Our target was RsfS, a bacterial ribosomal silencing factor, and our binder was a nanobody. The site was a patch where a helical stretch of RsfS met neighbouring strands and loops. Every structure and every change in binding here came from a computer model, and none was observed at the bench.

The target had this sequence: MSEDFDHRVTLFLRAVTAKKAQDVVALDVRGLTSIADCFILCHGTSSRQVSAIADHVERELRKRRIRPLSVEGASEGQWVLLDYGDVVVHVFFESTRRLYDLEGLWSDAPRLPLPAARRTRAPSRRRSAAPVEPLDGQ

We started from this nanobody: QVKLEESGGGLVQAGGSLRLSCAASGRSFSDLNMGWFRQTPGKERELVAAIYASGGSTHYADSVKGRFTISRDNAKSTVYLQMNSLKPEDTAVYYCAALDTYSFRLYWGPGTQVTVSS

Residues were numbered straight along each chain, without an antibody numbering scheme. At the outset, the nanobody's CDR loops and framework gathered around the target's Ser95, Thr96, Arg98, Leu99 and Tyr100, with CDR3 reaching across to the strands. Each candidate made one substitution in the working design, the best we had at that point.

We began with Tyr102Ile, in CDR3, where the tyrosine only grazed the target's Ile35. The prediction was that this candidate, if tested, should come out behind the working design. The model could not place it reliably on the target. So faint a contact hardly explained the loss, though the tyrosine may have supported the loop's shape.

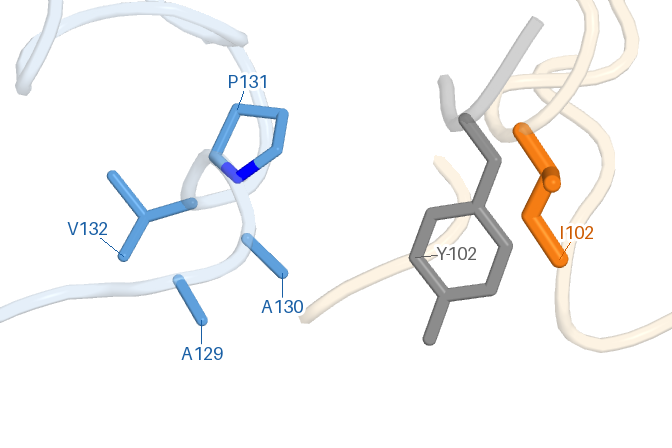
Tyr102Ile is shown with the old side chain in gray, the new one in orange, and the target's Ala129, Ala130, Pro131 and Val132 in blue. Dashes in these pictures mark polar contacts in a single prediction; the text follows the consensus of the predictions, so the two can differ.

Next came Asn33Phe, in CDR1. The asparagine hydrogen-bonded to the backbone of the target's Leu99 and Tyr100 and rested against that leucine. With phenylalanine swapped in, the nanobody ended up a far weaker predicted binder, with no trustworthy pose. A phenyl ring cannot replace an amide's hydrogen bonds, and its bulk probably did not fit so close to the target's backbone.

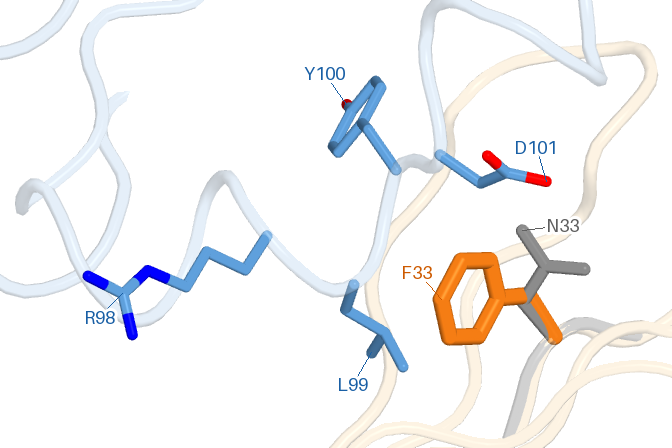
Asn33Phe is overlaid on the working design's pose, beside the target's Arg98, Leu99, Tyr100 and Asp101.

Both chains had a Leu99. The nanobody's, in CDR3, lay against the target's Leu99 and Tyr100, and Leu99Phe made it aromatic. The computed outcome for engagement of the target was essentially no change. The ring touched the target's Tyr100 and Leu102 but left its Leu99. Meanwhile, the nanobody's Phe37 lost touch with the target's Thr96, and its Arg45 lost a backbone hydrogen bond to Ser95. The extra bulk seemed to rearrange contacts for no net return, and we kept leucine.

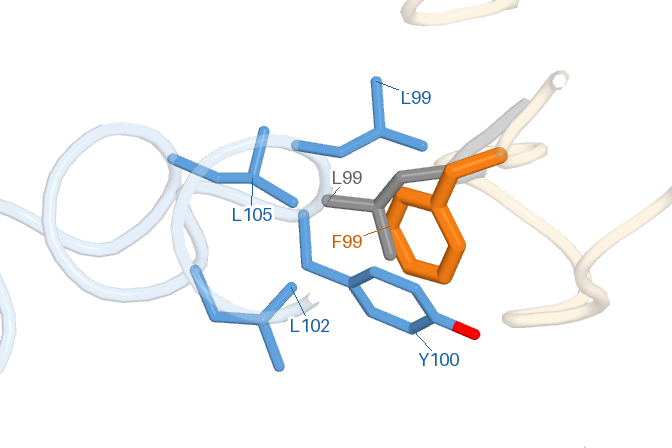
Leu99Phe is shown with the target's Leu99, Tyr100, Leu102 and Leu105.

Leu99Pro replaced the same leucine, between the target's Leu99 and Tyr100, with a compact, rigid ring. If tested, it would be expected to come out about level with the working design. Proline kept both neighbours. The nanobody's Thr101 gained contact with the target's Tyr100, and its Phe104 with Trp79 and Leu81, but the Phe37 and Arg45 contacts went just as before. Gains and losses may have cancelled, and again leucine stayed.

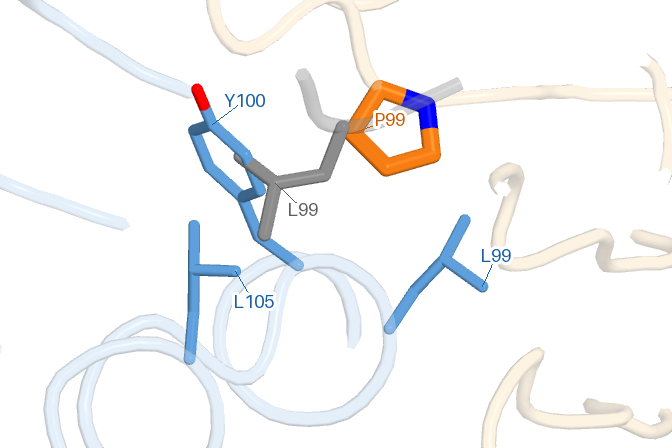
Leu99Pro is shown with the target's Leu99, Tyr100 and Leu105.

In CDR2 we tried His59Trp, where the histidine only just reached the target's Arg98. Swapping in tryptophan gave a stronger binder in the model. The indole now lay against Arg98. The nanobody's framework Leu47 also gained contact with the target's Leu99 and a backbone hydrogen bond to Ser95, while Arg45 lost its bond to that serine. A broad aromatic face suits arginine's long chain and flat, charged tip, which probably accounted for the gain. This became the working design.

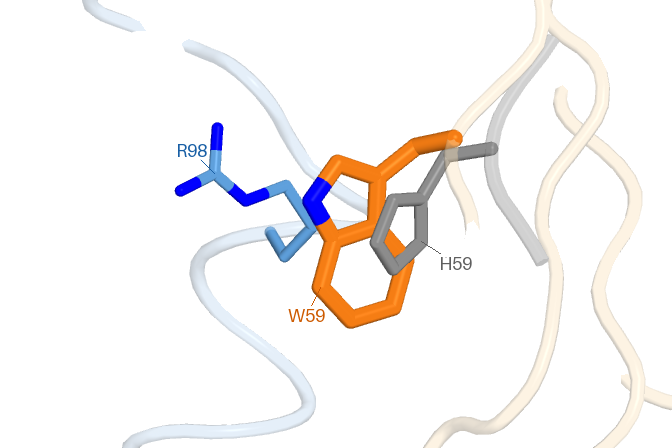
His59Trp is shown with the target's Arg98.

Also in CDR2 was Tyr52His. The tyrosine hydrogen-bonded to the backbone of the target's Arg98 and leaned on its Leu99 and Asp101. The predicted outcome for engagement was a loss. Histidine preserved the hydrogen bond and the Asp101 contact but no longer reached Leu99. That suggested the larger ring mattered for covering the leucine, and we retained tyrosine.

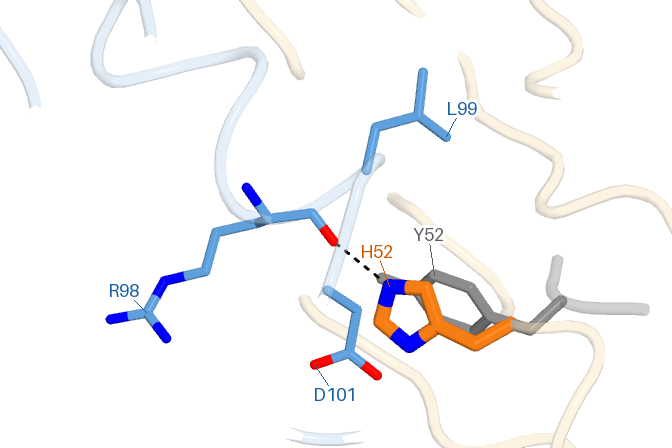
Tyr52His is shown with the target's Arg98, Leu99 and Asp101.

We returned to CDR3 with Leu99Tyr, the leucine still sitting against the target's Leu99 and Tyr100. According to the model, a test should put this candidate behind the working design. Tyrosine held both contacts, but the nanobody's Phe104 lost its backbone hydrogen bond to the target's Tyr100 and its contact with Leu102. Since phenylalanine had been tolerated, albeit before Trp59 arrived, ring size alone was an unlikely explanation. The added hydroxyl may have nudged the loop out of place.

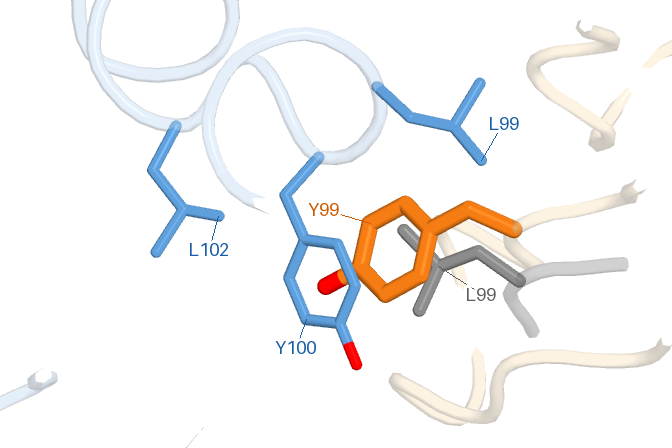
Leu99Tyr is shown with the target's Leu99, Tyr100 and Leu102.

Met34Ile changed a CDR1 residue that merely brushed the target's Leu99. With isoleucine in place, the nanobody was predicted to bind much like the working design. The contact remained marginal, although the framework's Trp108 picked up the target's Gln78. This position usually faces the nanobody's core, so a similar hydrophobic residue probably changed little at the surface. Methionine stayed.

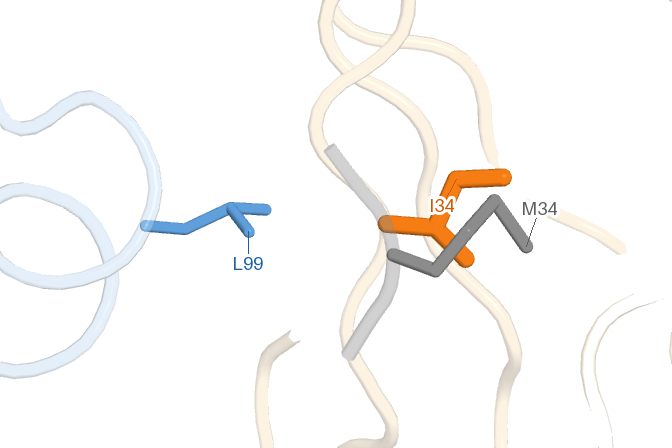
Met34Ile is shown with the target's Leu99.

Then came Asn33Leu. In the working design, this CDR1 asparagine hydrogen-bonded to the backbone of the target's Leu99. The modelled outcome for engagement was a large loss, and no dependable pose emerged. Leucine is much nearer asparagine in size than phenylalanine is, yet both fared badly. The missing polar amide was therefore the likelier common cause.

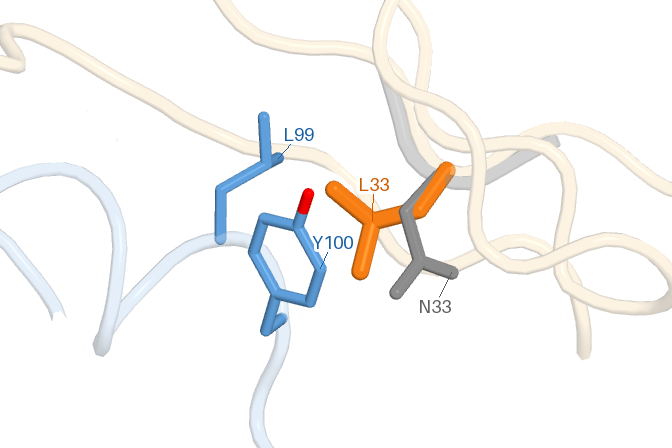
Asn33Leu is overlaid on the working design's pose, beside the target's Leu99 and Tyr100.

Gly35Asp gave a side chain to a CDR1 position that had scarcely met the target's Leu99. If tested, it was expected to fall far behind the working design. The model found no convincing placement for it. Aspartate would plausibly have crowded a tight space and buried a charge beside a hydrophobic residue, though this one candidate could not separate size from charge.

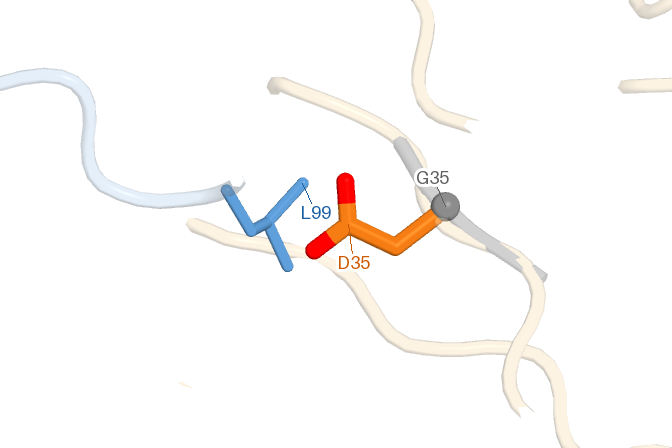
Gly35Asp is overlaid on the working design's pose, beside the target's Leu99.

At the base of CDR3 we tried Ala97Tyr, where the alanine also made only glancing contact with the target's Leu99. Swapping in tyrosine left a much weaker predicted binder, whose position on the target was uncertain. There was probably no room for the ring, either at the interface or within the nanobody. A faint contact did not necessarily mean an empty space waiting to be filled.

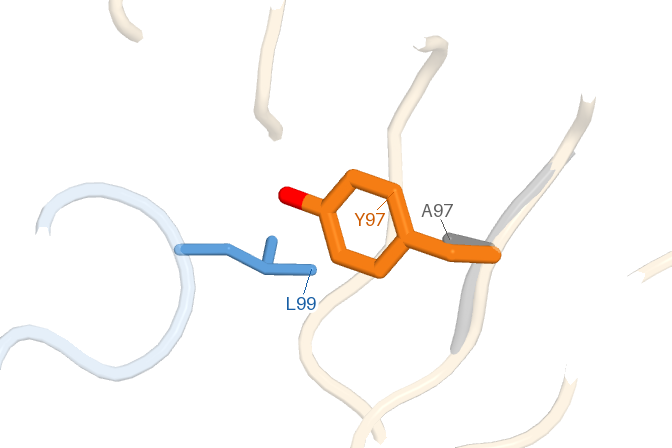
Ala97Tyr is overlaid on the working design's pose, beside the target's Leu99.

Leu99Val shortened the CDR3 leucine that nestled against the target's Leu99 and Tyr100. The computed outcome for engagement was a large improvement. Valine kept both contacts, and the nanobody's Arg105 recovered a salt bridge with the target's Glu72 that the starting design had also made. Smallness alone was not enough, since proline had brought no gain. Valine branches close to the backbone and favors an extended chain, so it may have seated the loop better, though the contacts only partly explained a gain this large. We carried Val99 forward alongside Trp59.

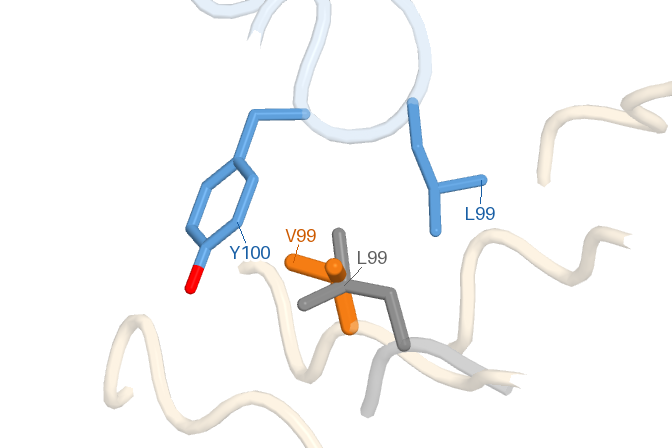
Leu99Val is shown with the target's Leu99 and Tyr100.

Further along CDR3 was Phe104Leu. The phenylalanine's ring sat among the target's Phe39, Trp79, His90 and Leu102, and its backbone hydrogen-bonded to Tyr100. The model indicated that this candidate, if tested, should trail the working design. Leucine kept the hydrogen bond and the Leu102 contact but lost all the aromatic neighbours. It was apparently too small to fill that pocket, so phenylalanine stayed.

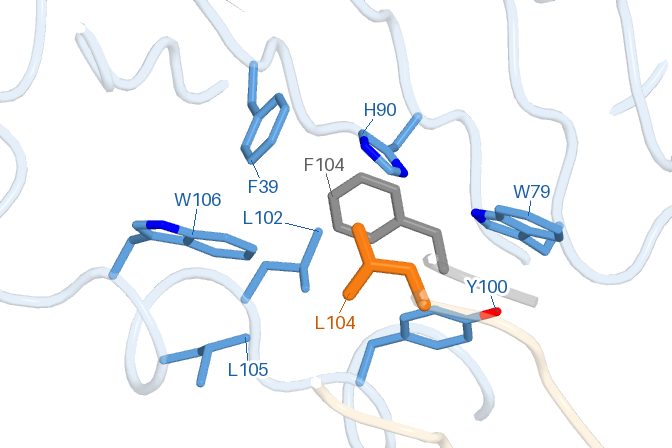
Phe104Leu is shown with the target's Phe39, Trp79, His90, Tyr100, Leu102, Leu105 and Trp106.

Leu106Met altered a CDR3 leucine that rested on the target's Tyr100. With methionine swapped in, the nanobody ended up a weaker binder by prediction. Methionine still touched Tyr100 and added the target's Thr96, so the contacts did not explain the drop. Perhaps a flexible, unbranched chain fitted less snugly. We kept leucine.

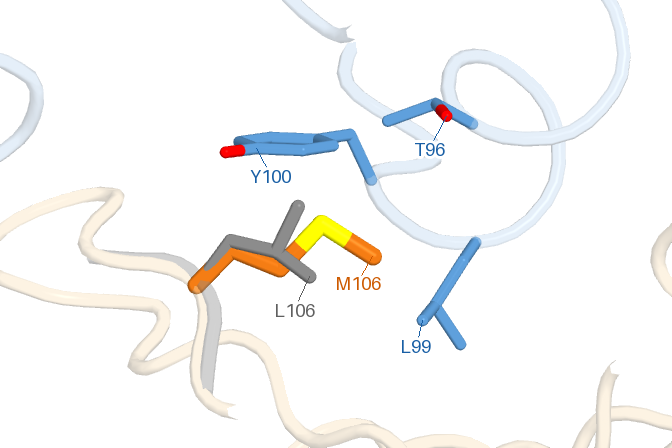
Leu106Met is shown with the earlier binder overlaid on the new pose, beside the target's Thr96, Leu99 and Tyr100.

Leu106Arg put a positive charge in place of that same leucine on the target's Tyr100. The predicted outcome for engagement was a large loss. Arginine left Tyr100, forming a salt bridge with the target's Glu76 and touching Gln78. Elsewhere, the nanobody's Arg105 lost its salt bridge to Glu72, and its Leu47 lost the backbone hydrogen bond to Ser95. The new charge pair seemed poor compensation, and as with methionine, a long, flexible chain appeared less suitable than leucine.

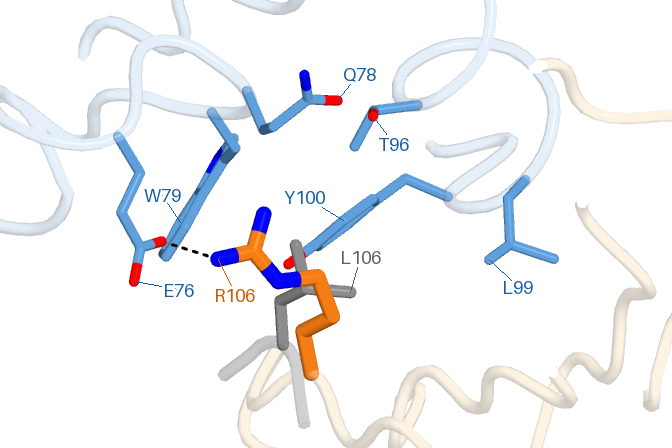
Leu106Arg is shown with the target's Glu76, Gln78, Trp79, Thr96, Leu99 and Tyr100.

The best design overall thus carried His59Trp and Leu99Val. It was predicted to bind far better than the starting nanobody, and the model was confident of its interface.

Its sequence was this: QVKLEESGGGLVQAGGSLRLSCAASGRSFSDLNMGWFRQTPGKERELVAAIYASGGSTWYADSVKGRFTISRDNAKSTVYLQMNSLKPEDTAVYYCAAVDTYSFRLYWGPGTQVTVSS

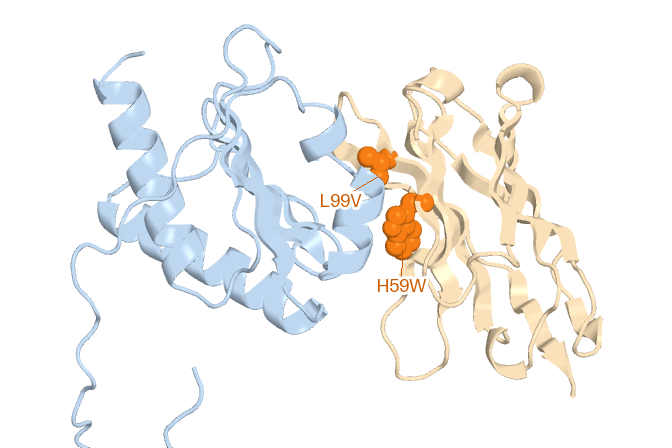
The whole final complex is shown with the target in pale blue, the nanobody in pale orange, and the substituted side chains, Trp59 and Val99, as orange spheres.

So what did this target want from a binder? The predictions favored a close fit around its helical Arg98, Leu99 and Tyr100. On the nanobody, that meant a small polar amide at 33 to bond with the target's backbone, tyrosine at 52 to cover its Leu99, and tryptophan at 59 against its Arg98. In CDR3, they favored compact, branched valine at 99, phenylalanine at 104 for the aromatic pocket, and leucine at 106 against the target's Tyr100. The nanobody's Arg105 paired with the target's Glu72, while its framework Phe37 and Leu47 met the helix and its Glu44 bonded to the target's Ser47, although none of these was itself varied.

The predictions argued against hydrophobic replacements at the nanobody's position 33, bulk or charge in place of Gly35, a large ring in place of Ala97, and tyrosine at 99. They also disfavored smaller side chains at 52 and 104, isoleucine for Tyr102, and long, flexible chains at 106, even one that offered a new salt bridge.